# Replacements in a minibinder for an FAD/NAD(P)-binding domain-containing protein

The target is an FAD/NAD(P)-binding domain-containing protein from Chloroflexota.

Target sequence: MNLAEMRAAVRRDLHDEDENNYRWSDDELERHIQHAARDFSEHVPCEKKTTVATASGSREIDISTITDRVMVEAVEHPVDKFPGRYQPFSLWGDTLTLLGDEVPDGSDASVYYGQLHTIDAGGSTINARHEDLVITGAGGYAAVEWALYAVNRVNTGGTKTPGDFLGWGNEKLKYFRQELRRLGRRNRIRSSSLYVPYFPAVSRTADFGP

Starting binder sequence: DTRAEKIARQILEQFGGNYDVDIDVQEHIRYERAVATVFFDDDDDDDDYAVIDVQIDKDGKEIIDLKNYRAILENQ

This is the structural model for those sequences.
Amino acid sequence: MNLAEMRAAVRRDLHDEDENNYRWSDDELERHIQHAARDFSEHVPCEKKTTVATASGSREIDISTITDRVMVEAVEHPVDKFPGRYQPFSLWGDTLTLLGDEVPDGSDASVYYGQLHTIDAGGSTINARHEDLVITGAGGYAAVEWALYAVNRVNTGGTKTPGDFLGWGNEKLKYFRQELRRLGRRNRIRSSSLYVPYFPAVSRTADFGP
Amino acid sequence: DTRAEKIARQILEQFGGNYDVDIDVQEHIRYERAVATVFFDDDDDDDDYAVIDVQIDKDGKEIIDLKNYRAILENQ
């Protein structure tokens, strides 16, 4: 979905589809969508890979050109080896330091990192299987915000009072946050399995013990 | 489908019961890789999972690794 499609889905969840009587502006819903997308990105980031140059004899790599990064998952150097050569590293600000036994030879390295997801008019980096979760989070944020604005204005018996919106919104945000934690845990397990640092072959049998 | 993915799915079919799986398929210049991360419990508080990691270089050399973390949870 692109941003307009996600906004329409959030309006459908909020029962706010009468364009003559919108409770939320397009800008307000888009802000809530971007908020939920940022929360999602912190747990399940947009996975990216890029090539960076090394200098022969230097362990330090400047990664300041990698913007909006959530974390660095792995660094491969040298590239194009079997098995993949994922090096131990440290990161201080924008300086990535290779900690493996060999000093870089001046050939390129591959940096695997997580980046913030984007949602715009052209589309989204969020996997389709997670779009409903982001929509739910955005709807929850929208409902809580509206309930806080409406608490002194709507105090009559009705199907959708400010208290009903606050309860609904809090319930959606509870579900949203629980699912983010679950997905984030699974993603960390998956990522740690993908980018195991390269070892000499002698140590593989000892990894499992009986 | 790559050969690495087919092997990973074949091993996965030998797992009994219900599970969720994430399969990451990679094609590199010199090798292909498939990693299946298998989650046996949706309660999310436990580290009950298995990893099937299949790597095949372009010369046909295979590295197949299976890790299983269920033993830690089964002893509790």

All structures and binding outcomes here are computed predictions, not measurements.

## Glycine in place of Asp20, leucine in place of Asp65

Q: The binder's Asp20, on strand 1, forms a salt bridge with target Arg186, while its Asp65, on strand 4, has no stable target contact. Do these replacements improve predicted binding, or are they a liability?

A: They are a liability, and the starting design remains the running best. Gly20 only grazes Arg186, and Leu65 finds no steady partner. The lost salt bridge is a plausible cause, though neither replacement is tested alone.

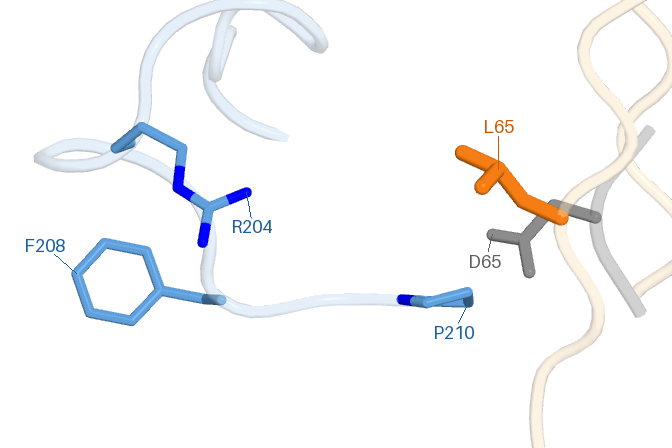
Leucine in place of Asp65, with target Arg204, Phe208 and Pro210; the old side chain is gray, the new one orange and target residues blue. Dashes in these pictures mark polar contacts in a single prediction; a bond that most other predictions lack is treated as absent in the text.

## Tyrosines in place of Lys61 and Ile63

Q: On binder strand 4, Lys61 brushes target Phe82 and Ile63 rests against it. Is this candidate an upgrade or a downgrade?

A: A predicted downgrade. Tyr63 still meets Phe82, but Tyr61 makes no lasting contact, and binder Ile29 loses its packing against target Asp80. The bulkier rings may disturb the fit.

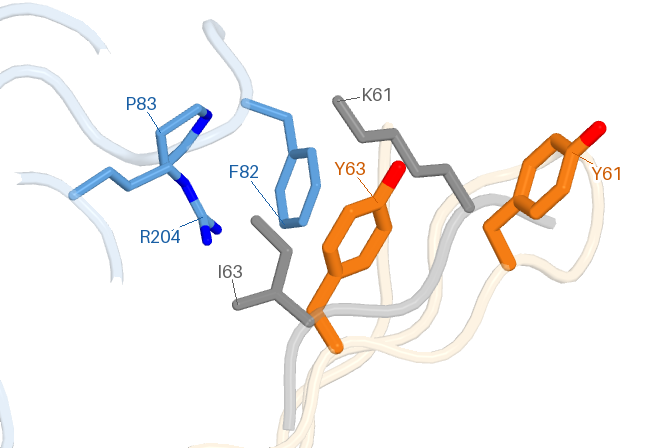
Tyrosines in place of Lys61 and Ile63, with target Phe82, Pro83 and Arg204.

## Asparagine in place of Arg30

Q: Arg30, in a binder loop, lies against target Asp80. How does this replacement affect the thermodynamic favorability of binding?

A: It is predicted to stay about the same, so Arg30 is kept. Asn30 hydrogen-bonds to the backbone of Asp80, apparently trading one contact for another of similar value.

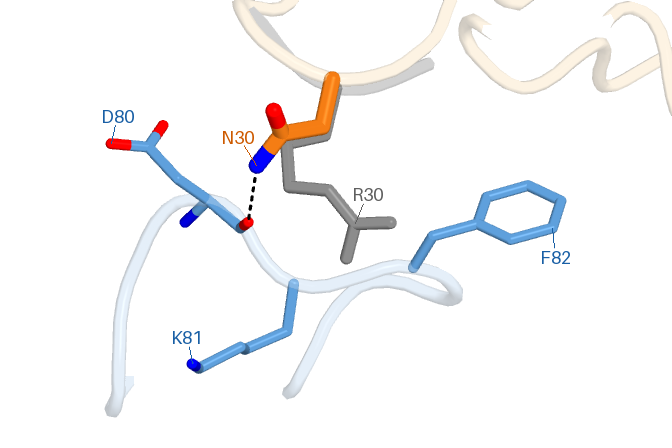
Asparagine in place of Arg30, with target Asp80, Lys81 and Phe82.

## Tryptophan in place of Arg33, isoleucine in place of Asp57

Q: Binder Arg33, on strand 2, hydrogen-bonds to the backbone of target Ser193 and Leu194 and leans on Leu194. Binder Asp57, on strand 3, touches target Phe82. Does this candidate gain or lose affinity?

A: It loses a great deal of predicted affinity and cannot be placed reliably on the target. Tryptophan probably cannot reproduce arginine's hydrogen bonds, although Ile57 may share the blame.

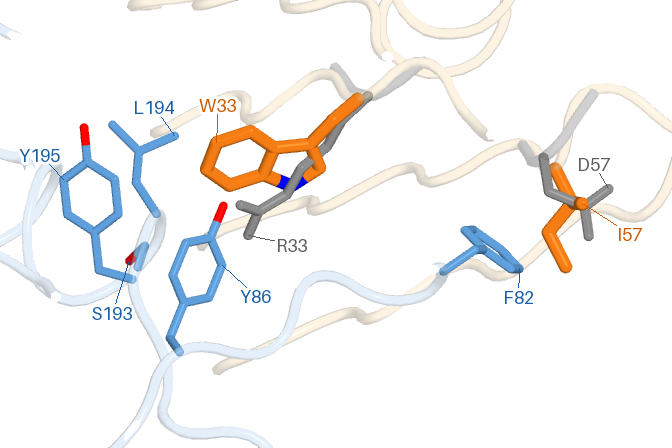
Tryptophan in place of Arg33 and isoleucine in place of Asp57, overlaid on the earlier pose, with target Phe82, Ser193 and Leu194.

## Alanine in place of Asp24, aspartate in place of Tyr31

Q: Binder Asp24, on strand 1, forms a salt bridge with target Arg190, touches Leu194 and sits near the like-charged Glu47. Binder Tyr31, on strand 2, lies against target Lys81 and Phe82. Do the replacements help binding or hinder it?

A: They are predicted to hinder it severely, and no dependable pose emerges. Removing a salt bridge and an aromatic surface together likely outweighs any relief from charge repulsion.

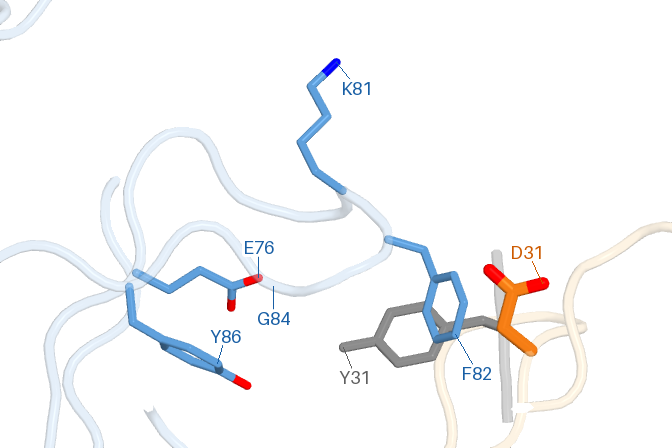
Aspartate in place of Tyr31, with target Glu76, Lys81 and Phe82.

## Asparagine in place of Gln55, phenylalanine in place of Lys67

Q: Gln55, on binder strand 3, contacts target Phe82, while Lys67, on binder strand 4, has no steady target partner. Is this pair an upgrade or a downgrade?

A: A computed downgrade. Asn55 keeps the Phe82 contact, Phe67 stays unengaged, and binder Arg30 now approaches target Lys81. Repulsion between those positive charges may contribute, as may losing Lys67.

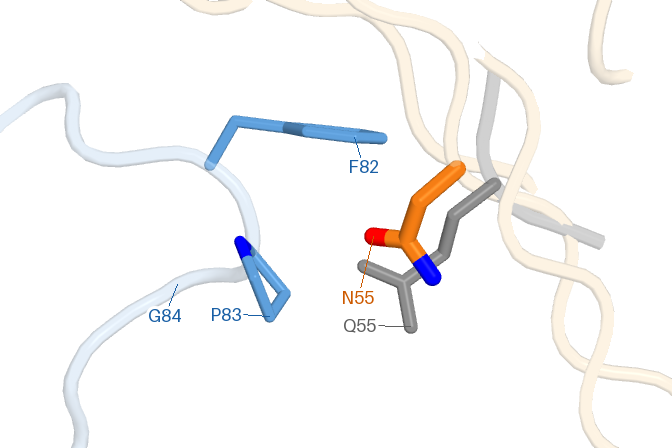
Asparagine in place of Gln55, with target Phe82, Pro83 and Gly84.

## Phenylalanine in place of Ile63, tryptophan in place of Lys67

Q: On binder strand 4, Ile63 meets target Phe82, and Lys67 lacks a stable contact. What happens to the favorability of binding with aromatic rings at both positions?

A: It is predicted to go down. The pose is too uncertain to reveal new contacts, so crowding near Phe82 is only a guess.

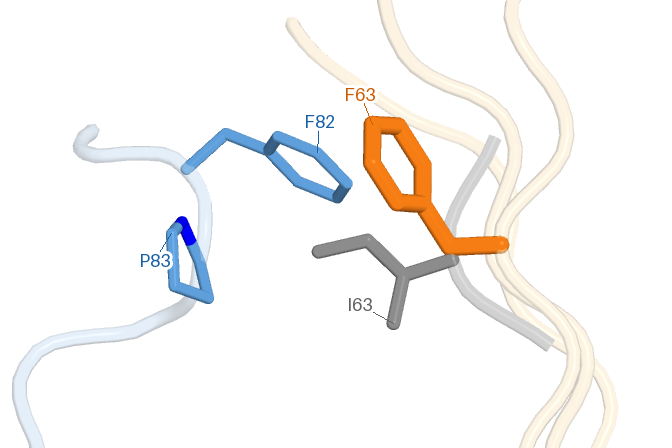
Phenylalanine in place of Ile63, with target Phe82 and Pro83.

## Leucine in place of Lys67

Q: Binder Lys67 has no consistent contact with the target. Does replacing it alone gain or lose affinity?

A: The candidate loses predicted affinity. Leu67 makes no steady contact either, so the contacts do not explain this result.

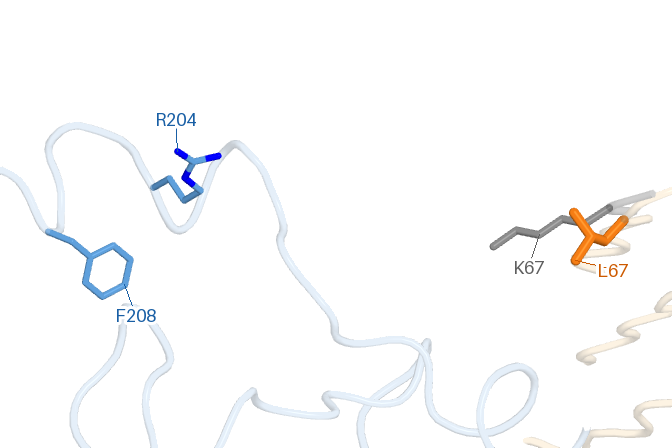
Leucine in place of Lys67, with target Arg204 and Phe208.

## Glutamate in place of Asp20

Q: Binder Asp20 pairs with target Arg186. Does a longer acidic side chain improve binding, or is it a liability?

A: It improves predicted binding, and this candidate becomes the running best. Glu20 forms salt bridges with both Arg182 and Arg186 on a target helix. Its extra methylene probably helps the same negative charge reach these arginines.

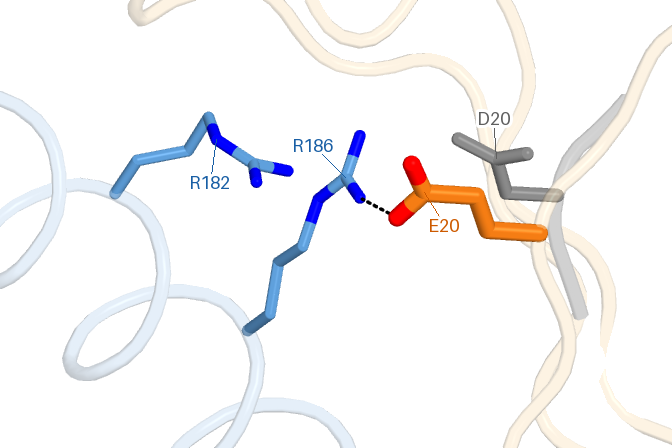
Glutamate in place of Asp20, with target Arg182 and Arg186.

## Tyrosine in place of Ile63

Q: In the running best, now carrying Glu20, Ile63 still sits against target Phe82. Is tyrosine alone an upgrade or a downgrade?

A: A modelled downgrade. Tyr63 keeps that contact, but binder Ile29 again loses its packing against target Asp80. This suggests that tyrosine here carries an indirect cost at the loop holding Ile29.

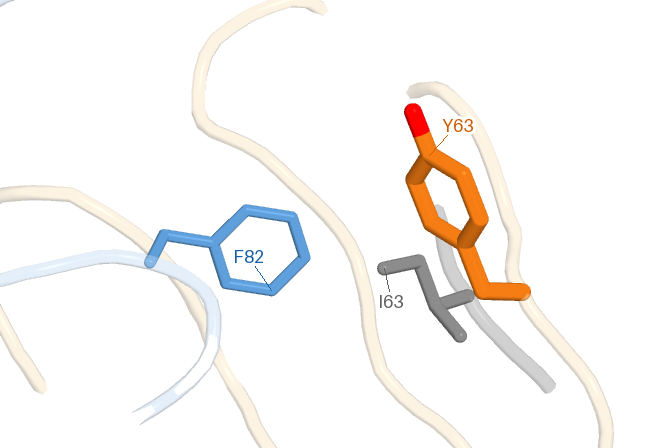
Tyrosine in place of Ile63, with target Phe82.

## Glutamate in place of Asp22, valine in place of Tyr49

Q: Binder Asp22, on strand 1, forms a salt bridge with target Arg129 and touches Arg190. Binder Tyr49, on strand 3, rests on target Ile189. How is the favorability of binding affected?

A: It drops sharply in the prediction. Glu22 and Val49 keep the same partners, but the binder shifts on the target. A longer acid and a smaller hydrophobic group may preserve those contacts only through a poorer overall fit.

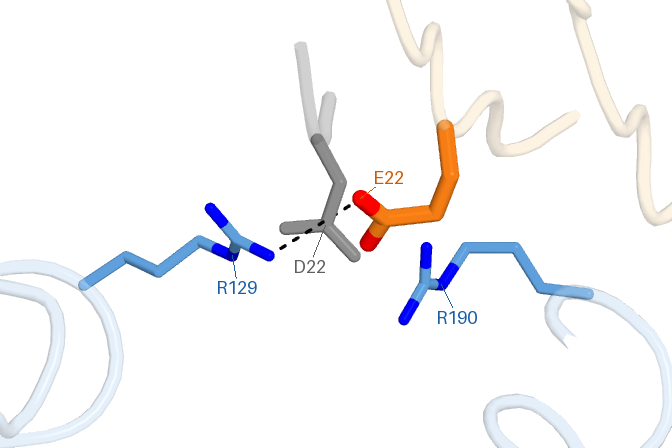
Glutamate in place of Asp22, with target Arg129 and Arg190.

## Glutamine in place of Asp22, methionine in place of Asp24, phenylalanine in place of His28, valine in place of Tyr49

Q: Binder Asp22 and Asp24 pair with target Arg129 and Arg190, respectively. The binder's loop residue His28 grazes target Tyr112, and its Tyr49 meets target Ile189. Is affinity gained or lost?

A: Much predicted affinity is lost, and the binder's placement is uncertain. Removing two acids that face arginines is a likely factor, but the four effects cannot be separated.

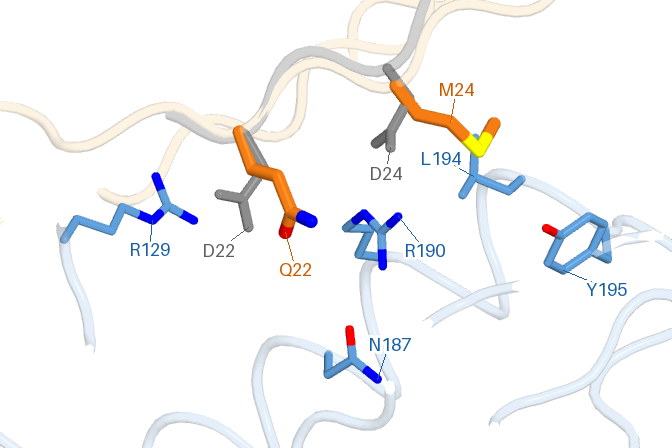
Glutamine in place of Asp22 and methionine in place of Asp24, overlaid on the earlier pose, with target Arg129, Arg190 and Leu194.

## Arginine in place of His28, lysine in place of Ile29, serine in place of Arg30, tyrosine in place of Ile63

Q: In the binder's loop, His28 skims target Tyr112, while Ile29 and Arg30 lie against target Asp80. Binder Ile63 contacts target Phe82. Does this set improve binding, or is it a liability?

A: It improves predicted binding, and all four replacements enter the running best. Arg28 forms a salt bridge with target Glu76 and a hydrogen bond to Tyr112, despite the target's positive Lys49 nearby. Lys29 and Ser30 hydrogen-bond to Asp80 through their backbones, and Ser30 adds further bonds, including one to Asp80's backbone. Tyr63 stays against Phe82. Elsewhere, binder Gln26 gains a hydrogen bond to target Tyr86, and binder Tyr31 picks up packing against target Lys81.

The new polar network plausibly drives the gain, though no single replacement can take the credit. Tyr63 may be tolerated now because the loop no longer relies on Ile29's packing.

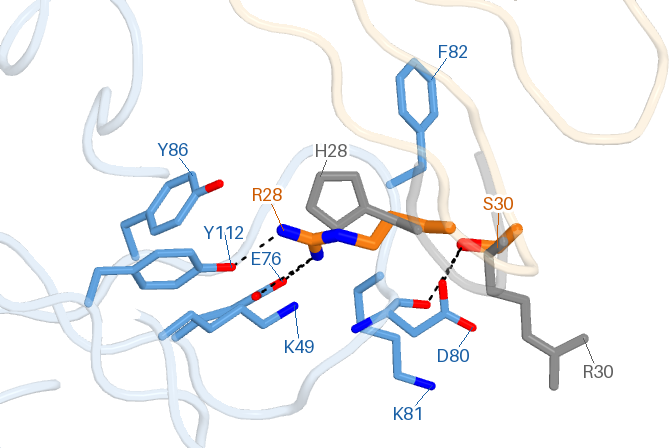
Arginine in place of His28 and serine in place of Arg30, with target Lys49, Glu76, Asp80 and Tyr112.

## Tryptophan in place of Arg28, tyrosine in place of Lys29

Q: Binder Arg28 engages target Glu76 and Tyr112, and the backbone of binder Lys29 bonds to target Asp80. Is an aromatic pair here an upgrade or a downgrade?

A: A large predicted downgrade. The binder shifts, Trp28 settles against Asp80, and Tyr29 has no stable partner. Binder Gln26 loses its bond to target Tyr86, and binder Ser30 loses its backbone-mediated bonds with Asp80. Aromatic bulk seems a poor substitute for this polar network.

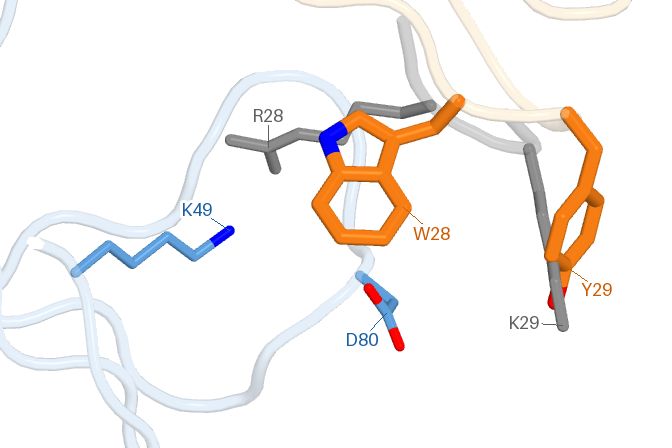
Tryptophan in place of Arg28 and tyrosine in place of Lys29, with target Lys49 and Asp80 and the old binder overlaid on the new pose.

## Tryptophan in place of Glu20, tyrosine in place of Lys29

Q: Binder Glu20 bridges target Arg182 and Arg186, while binder Lys29 bonds through its backbone to target Asp80. How does the favorability of binding respond to these replacements?

A: It is predicted to fall steeply, leaving no trustworthy pose. Losing the acid at position 20 fits the earlier glycine result, but Tyr29 also appears in the previous candidate and may contribute.

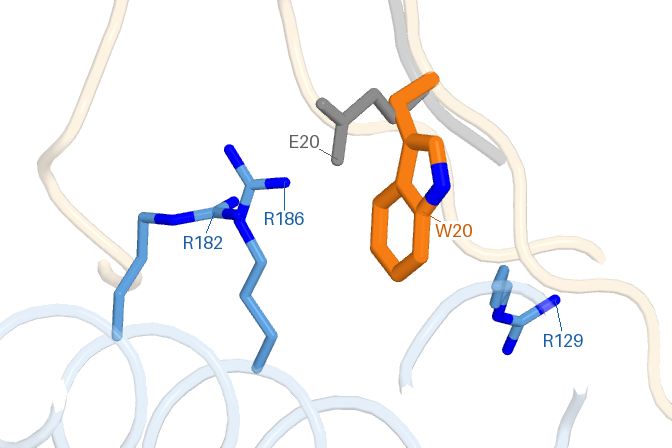
Tryptophan in place of Glu20, overlaid on the earlier pose, with target Arg129, Arg182 and Arg186.

## Isoleucine in place of Gln26, glutamate in place of Asp47

Q: Gln26, on binder strand 1, hydrogen-bonds to target Tyr86. Asp47, in a binder loop, only brushes target Arg185. Does this candidate gain or lose affinity?

A: It gains predicted affinity and becomes the running best. Ile26 has no steady target contact, but Glu47 lies against target Arg186 and forms a salt bridge with it. The longer acid's reach may outweigh the lost hydrogen bond, though neither replacement is isolated.

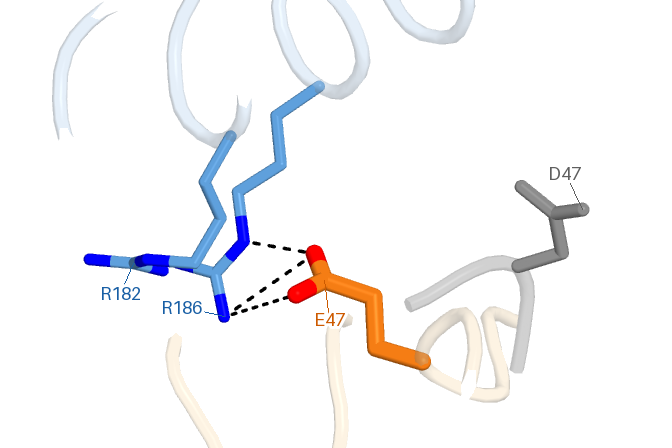
Glutamate in place of Asp47, with target Arg182 and Arg186 and the old binder overlaid on the new pose.

## The replacements carried forward

The overall best design carries Glu20, Ile26, Arg28, Lys29, Ser30, Glu47 and Tyr63. Its predicted binding is far better than the starting design's, and its interface is modelled with confidence.

Final binder sequence: DTRAEKIARQILEQFGGNYEVDIDVIERKSYERAVATVFFDDDDDDEDYAVIDVQIDKDGKEYIDLKNYRAILENQ

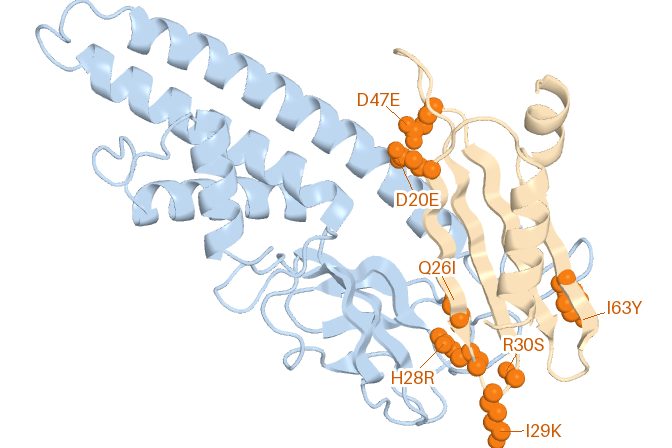
The final complex, with the target pale blue, the binder pale orange and side chains that differ from the start as orange spheres.

## What this target wants from a binder

The predictions favor acids facing the target's helical arginines. In the final design, binder Glu20 and Glu47 both pair with target Arg186, while binder Asp24 pairs with target Arg190 and Asp22 rests against it. They also favor a polar loop at binder positions 28 to 30, with arginine reaching target Glu76 and Tyr112, and serine and the backbone bonding to target Asp80.

The favored designs retain packing across the binder's strands, although these positions are not individually shown to be essential. Binder Phe39 and Tyr49 cover target Ile189, binder Val35 and Val51 meet target Leu194 and Ser193, and binder Arg33 bonds to the backbone there. Binder Tyr31, Gln55, Asp57 and Tyr63 surround target Phe82.

The predictions disfavor candidates that strip the interface acids, put aromatic rings at binder positions 28 and 29, shrink Tyr31 or Tyr49, or give up Arg33, though this evidence comes from combined replacements. Hydrophobic replacements for Lys67 also fare poorly, and tyrosine at position 63 appears in an improved candidate only alongside the rebuilt polar loop.